The target is a stress-response A/B barrel domain-containing protein from Gammaproteobacteria, and the sequence shown may be one domain of it. Its binding site spans several loops, neighbouring helices and a short stretch of strand.

Target sequence: MKLAKPLSLLMILAALSSAAGAKEQATDPSEQRKAHHVVIIWLKQHGDENARRQYIEGTKRLAKLPGVLAYNIGTPTAVKRKHGSHSLDGSYDIAISSTFENQQALENYLNHPVHDQVLKEVLKPLVEKYKAYDFIE

Starting design, a 67-residue minibinder: QMTFREFQRFNSDFFGMLLRAMERVRSAEGMSEEERRRQEEALRRLYDQGMREYMRDYDYYKRQAQQ

A model of the two together, with the target as the first chain:
Amino acid sequence: MKLAKPLSLLMILAALSSAAGAKEQATDPSEQRKAHHVVIIWLKQHGDENARRQYIEGTKRLAKLPGVLAYNIGTPTAVKRKHGSHSLDGSYDIAISSTFENQQALENYLNHPVHDQVLKEVLKPLVEKYKAYDFIE
Amino acid sequence: QMTFREFQRFNSDFFGMLLRAMERVRSAEGMSEEERRRQEEALRRLYDQGMREYMRDYDYYKRQAQQ
């Protein structure tokens, strides 16, 4: 059985505002391509299982933010390569692969107040460094 | 009925719009302190209500996407 919730007044007002701007979106196909946000993280306590777990737990609020279509987070695999093994950089602690509807959605996520709060108060205290690799499909 | 992808797109656009509006008000020149405070409060109320509704509906739309 399909149980559709009615749109709230707030969402109705936002939908009307979005419709007023829709013509700009219809003209640029590249703005409709999914965006991916990949982050590689080195923790201050490298290799520490408790620190890795703490980081992963801290991301749960980020994974649920508006615009996030998929949020995958984990640690290095034990998989070996027969060829090109020198190109496998397993030196990190955590990798994140997240997916967004488009580049604007990724930008909105990065500027969301909860994103800033979680990074500053929860995640950055654990992190030595990170690298981000953002791409579109 | 909205899909999870459409739910996320709508909410990302809504909160993106609100955050940009808040920044415009915060950095506006020539706005009185009282008018700036009034507009920030109105935008903050919209933001808070929107987040409550988003979190209320999130699990519903997420579960549909996993079936």

The binder's first helix lies along target P66 to L69 and E101 to N108. Its second helix meets target K64 to P66, H112, P113 and the N-terminal segment. All structures and binding outcomes are computed rather than measured.

## Trial 1

The substitutions are R to E at position 5, R to E at position 20 and Y to F at position 54. The predicted interaction with the target suffers greatly, and the starting design remains the running best.

Before the changes, binder R5 forms a salt bridge with target E101, binder R20 hydrogen-bonds to target N108, and binder Y54 hydrogen-bonds to the backbone of target K64 and L65. The variant cannot be placed reliably. A glutamate could repel E101, and phenylalanine lacks tyrosine's hydroxyl, but the effects cannot be separated.

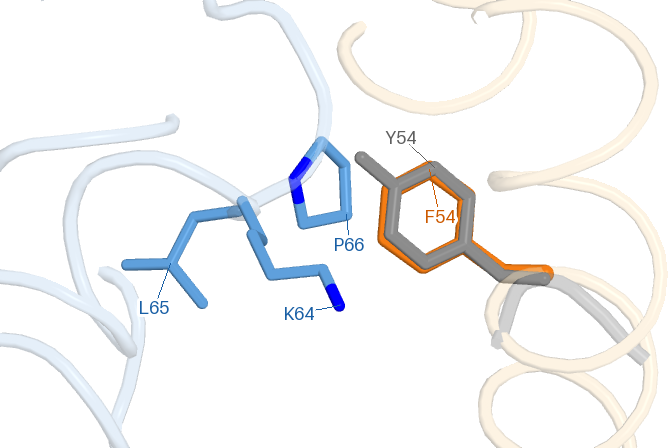
Y to F at position 54 near target K64, L65 and P66, with the variant overlaid on the earlier pose (old side chain gray, new orange, target residues blue). Each close-up shows one of several predicted models, with close polar atoms joined by dashes; the discussion ignores those that don't recur across predictions.

## Trial 2

With F to K at position 10, predicted affinity is about maintained, and the running best stands.

In the first helix, binder F10 rests against target A14, whereas lysine finds no stable partner. The binder shifts, and its E53 loses a hydrogen bond to target S8. Neither contact seems essential.

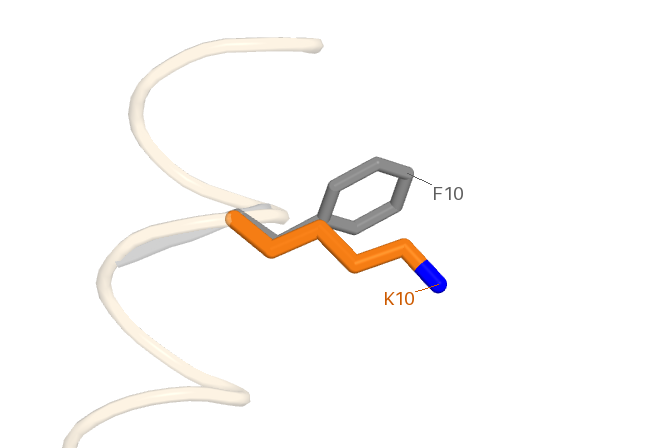
F to K at position 10, with the old binder overlaid on the new pose and no target residue near enough to draw.

## Trial 3

The result for R to H at position 5 is essentially unaffected binding, as modelled. The substitution is not kept.

Histidine retains the packing against target L69. It gives up the salt bridge with target E101 but also removes a positive charge near target K34, so loss and relief may offset each other.

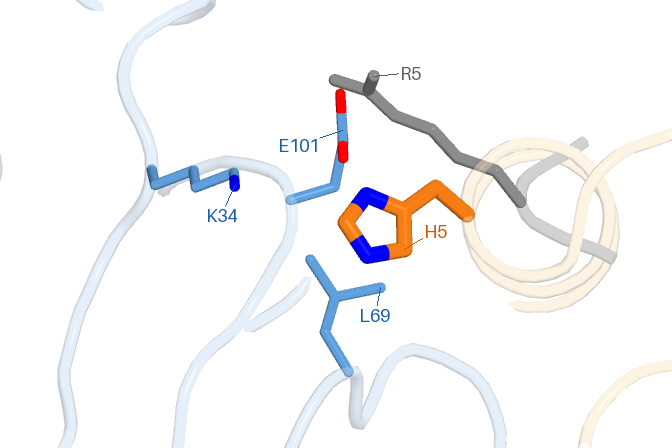
R to H at position 5, with target K34, L69 and E101.

## Trial 4

The variant with S to V at position 12 is predicted to bind far less strongly than the running best and is set aside.

Binder S12, in the first helix, sits against target A105 and hydrogen-bonds to target N108 through both side chain and backbone. With valine, no dependable pose emerges. Valine has no hydroxyl, and its branched side chain probably crowds a closely fitting spot.

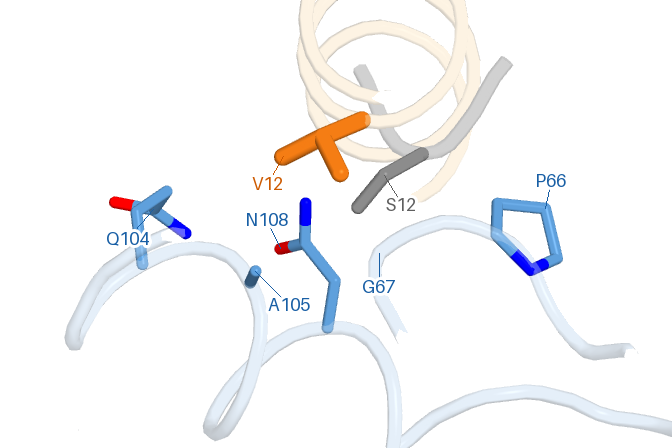
S to V at position 12, with target P66, G67, Q104, A105 and N108.

## Trial 5

D to L at position 13 appears to impair predicted binding severely, so the running best is unchanged.

Binder D13 only grazes target N108, yet the leucine variant has no trustworthy placement. So light a contact does not explain the size of the loss, although a hydrophobic side chain may suit this polar neighbourhood poorly.

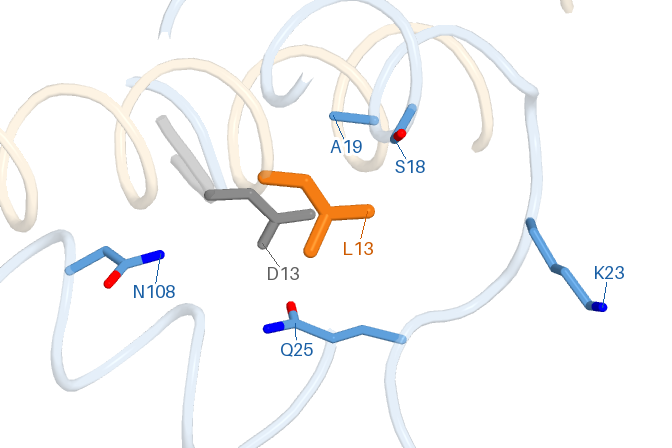
D to L at position 13, with target S18, A19, K23, Q25 and N108.

## Trial 6

With G to S at position 16, the modelled interaction suffers, and glycine stays.

Binder G16 lies at the fringe of target N108, while serine just reaches target P113 in a shifted pose. Binder S12 gains a hydrogen bond to target H112, but binder R5 leaves target L69, and binder Q8 trades its backbone partner, target G67, for K64. Even a small side chain here may push the first helix out of position.

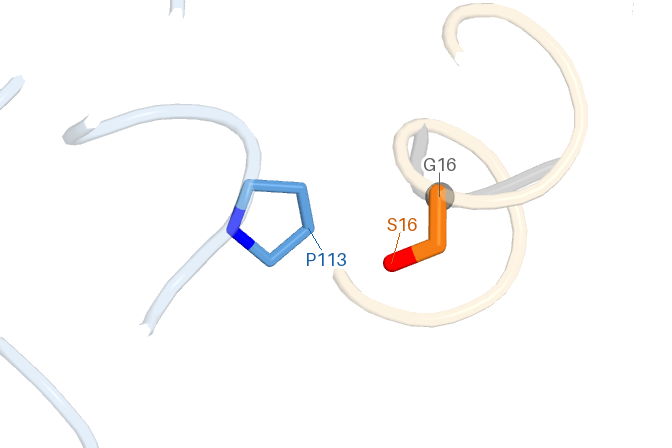
G to S at position 16 near target P113, with the old binder overlaid on the new pose.

## Trial 7

For Y to F at position 58, computed affinity worsens, and the substitution is dropped.

Either ring, in the second helix, lies against target K64. The pose nevertheless moves: binder Q8 hydrogen-bonds to the backbone of target L65 instead of G67, and binder E53 loses its bond to target S8. The local contacts do not show why the hydroxyl matters.

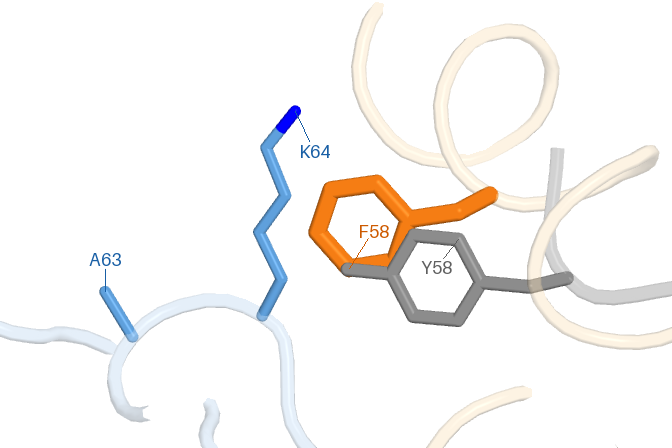
Y to F at position 58, with target A63 and K64.

## Trial 8

The outcome of Y to N at position 47 is little change in predicted binding, which leaves the running best in place.

Binder Y47, in the second helix, hydrogen-bonds to target H112 and covers H112 and P113. Asparagine holds no lasting contact. As the pose adjusts, binder L19 meets target N111 and binder M51 meets target P66, while the hydrogen bonds from binder R20 to target N108 and binder E53 to target S8 disappear. The new packing may compensate for these losses.

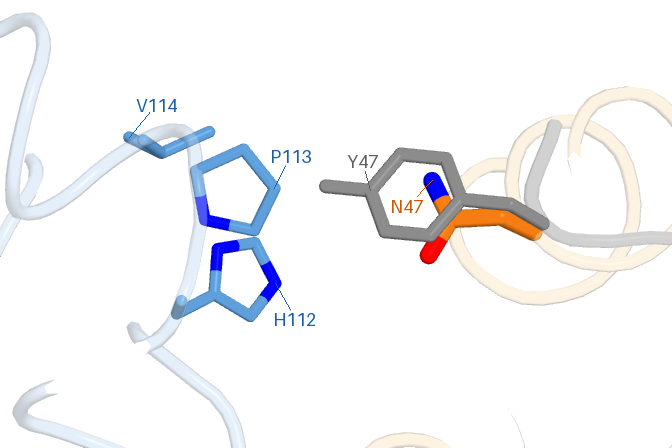
Y to N at position 47, with target H112, P113 and V114.

## Trial 9

The variant with Y to Q at position 47 is expected to bind more strongly than the running best and replaces it.

Glutamine also gives up tyrosine's contacts with target H112 and P113, and the gains and losses elsewhere match those seen with asparagine. The aromatic ring is evidently dispensable, but the contacts do not explain why the longer amide fares better.

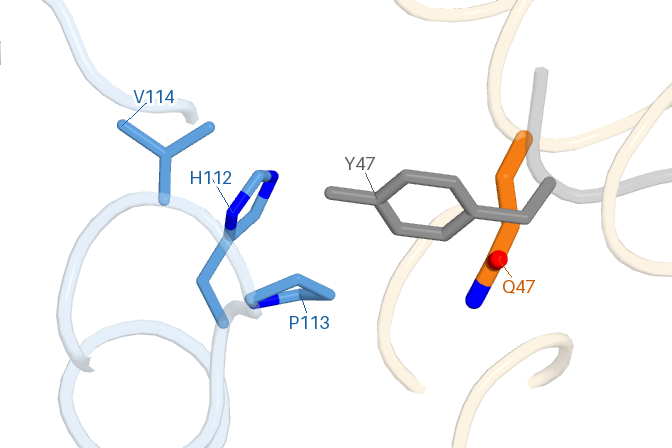
Y to Q at position 47, with target H112, P113 and V114.

## Trial 10

Together, F to M at position 14, M to L at position 17 and Y to D at position 58 appear to impair predicted binding. The running best, carrying Q47, stands.

Binder positions 14 and 17, previously without steady partners, now touch target M11 and A15, respectively. Aspartate at 58 loses the contact with target K64, and the pose shifts. A cost at 58 would agree with trial 7, but this combination does not isolate it.

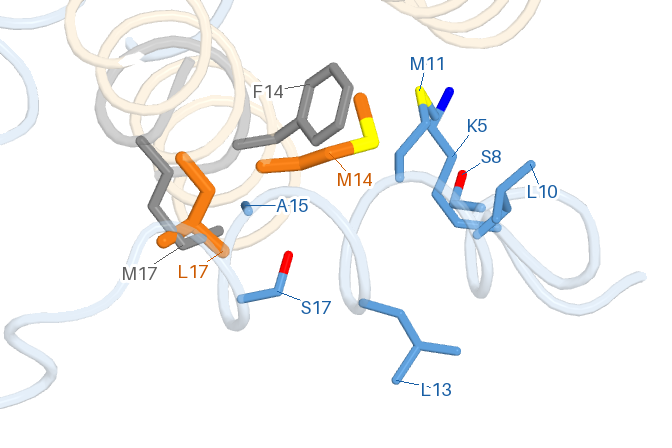
F to M at position 14 and M to L at position 17, with target K5, S8, L10, M11, L13, A15 and S17.

## Trial 11

With N to M at position 11, the predicted interaction suffers, and asparagine is retained.

Binder N11 only brushes target P66, whereas methionine packs against it. The binder moves, its Q8 exchanges packing on target V68 for a hydrogen bond to that residue's backbone, and its D57 forms a salt bridge with target K5. These apparent gains do not account for the decline.

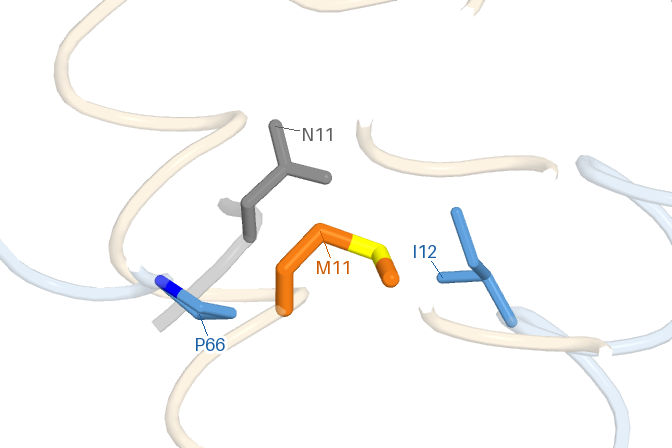
N to M at position 11, with target I12 and P66.

## Trial 12

The substitutions are R to F at position 5, Q to I at position 8 and Y to K at position 54. Modelled affinity worsens sharply, and none is kept.

The variant has no reliable pose. Phenylalanine cannot form the salt bridge with target E101, and isoleucine cannot reproduce binder Q8's hydrogen bond to the target G67 backbone. Lysine removes the ring that lies over target K64 to P66 and brings a like charge toward K64. Any of these could contribute.

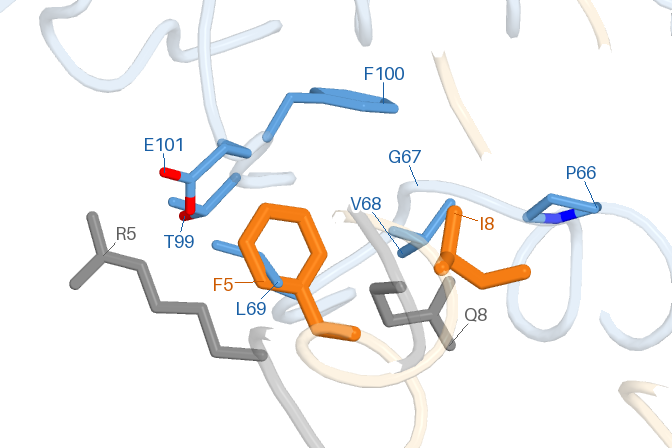
R to F at position 5 and Q to I at position 8, overlaid on the earlier pose, with target P66 to L69 and T99 to E101.

## Trial 13

The result for F to L at position 14, L to M at position 46 and Y to R at position 54 is much poorer predicted binding. The running best holds.

Again the binder cannot be placed with confidence. Binder F14 and L46 have no steady contacts in the running best, whereas Y54 both packs against and hydrogen-bonds to the target loop at K64. Its replacement is therefore the likeliest cause, though it is not tested alone.

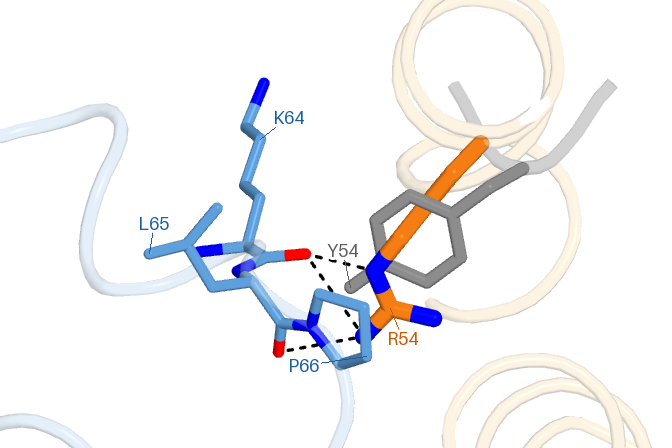
Y to R at position 54, with target K64, L65 and P66.

## Trial 14

The variant with R to I at position 9 is predicted to bind more strongly than the running best, and I9 is carried forward with Q47.

Binder R9, in the first helix, packs against target E101 and forms a salt bridge with it. Isoleucine keeps only the packing, in a shifted pose. Binder R5 already pairs with E101, so another positive charge may add little, and a compact nonpolar side chain may fit better.

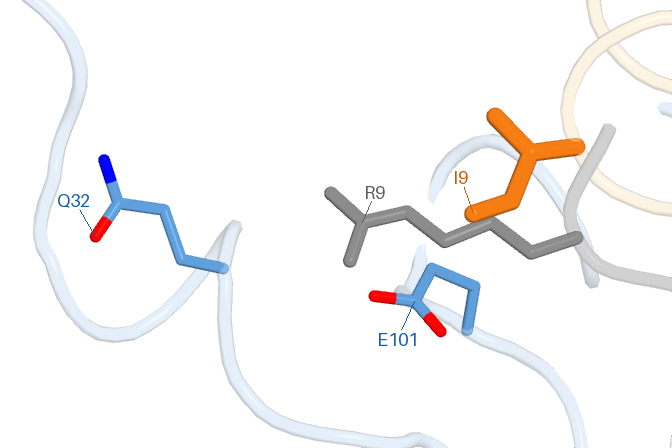
R to I at position 9, with target Q32 and E101.

## Trial 15

Together, Q to N at position 8, L to Y at position 19 and D to Y at position 57 appear to improve predicted binding. All three enter the running best.

Binder N8 keeps the hydrogen bond to the target G67 backbone and adds bonds to the V68 backbone and the E101 side chain. Binder Y19 touches target N111 but loses leucine's contact with P113, which binder Q47 now reaches. Binder Y57 lies against target P6 and L7, where aspartate had no steady partner. Binder S12 also gains packing on target P66 and A105, while some packing elsewhere is lost. The shorter amide and the new nonpolar contact are both plausible contributors, but neither is isolated.

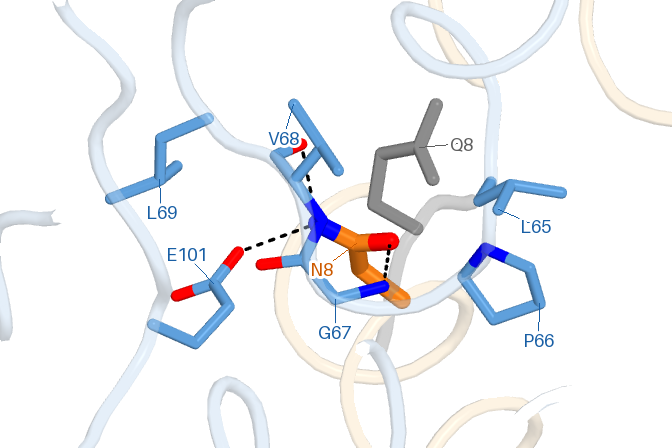
Q to N at position 8, with target L65 to L69 and E101.

## Trial 16

With N to R at position 11, Y to F at position 19 and E to D at position 53, the computed interaction suffers greatly. The running best is unchanged.

Arginine makes only glancing contact with target P66, against which binder N11 now packs, and aspartate loses binder E53's contact with target M11. Binder F19 spreads over target N108 and N111 to P113. However, the pose shifts, separating binder N8 from target E101 and binder S12 from target A105. The wider contact at 19 apparently does not make up for these losses.

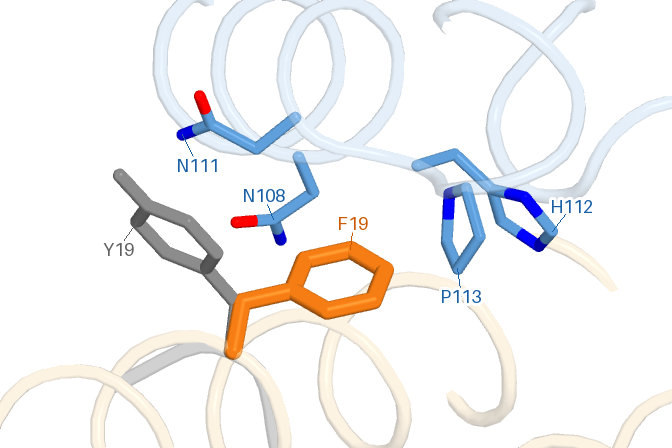
Y to F at position 19, with target N108, N111, H112 and P113 and the old binder overlaid on the new pose.

## Trial 17

For S to H at position 12, predicted affinity worsens sharply, and serine stays.

Binder S12 fits against target P66 and A105 while hydrogen-bonding to N108. Histidine, like valine, yields no credible pose. Because histidine can form hydrogen bonds, the shared outcome suggests that size matters here and that polarity alone is insufficient.

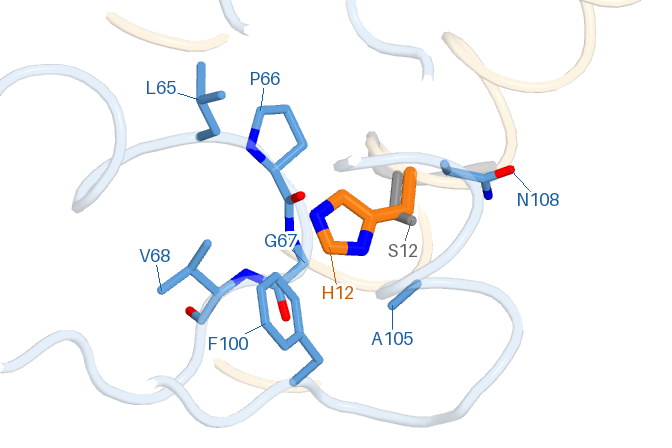
S to H at position 12, overlaid on the earlier pose, with target L65 to V68, F100, A105 and N108.

## The overall best design

The overall best is the trial 15 design, which carries N8, I9, Y19, Q47 and Y57. Its interface is modelled with confidence, and it is predicted to bind far better than the starting design.

Final sequence: QMTFREFNIFNSDFFGMLYRAMERVRSAEGMSEEERRRQEEALRRLQDQGMREYMRYYDYYKRQAQQ

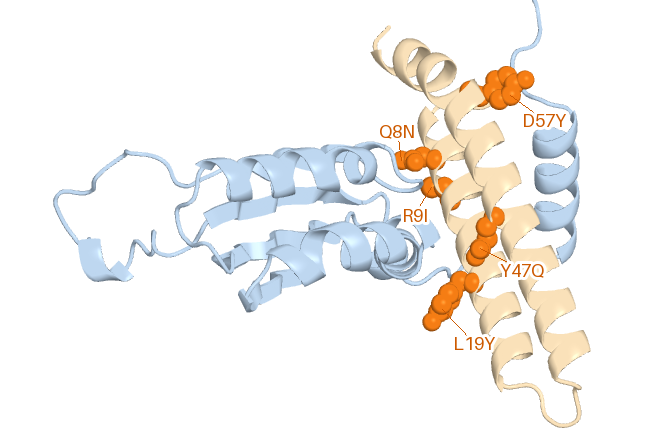
The whole final complex, with the target pale blue, the binder pale orange and side chains that differ from the start as orange spheres.

The predictions favor a binder that grips the target's K64 to V68 loop with both helices. In the first helix, an amide at position 8 hydrogen-bonds to the loop backbone, and serine at 12 fits beside target P66, A105 and N108. In the second, tyrosine at 54 supplies a ring and a hydroxyl for the same loop, although its importance is inferred from combined substitutions. Tyrosine at 58 is preferred to phenylalanine against target K64.

Around this core, the predictions favor isoleucine over arginine at binder position 9, beside target E101, and glutamine over tyrosine at 47, near target P113. Tyrosines at 19 and 57 are supported only together with N8. Histidine at 5 and lysine at 10 are tolerated in the starting design.

The changes to avoid, as modelled, are larger side chains at binder positions 11, 12 and 16, leucine in place of D13, and replacement of Y54 or Y58. Added contacts do not by themselves improve predicted binding, so they are best sought where the first helix can keep its close fit.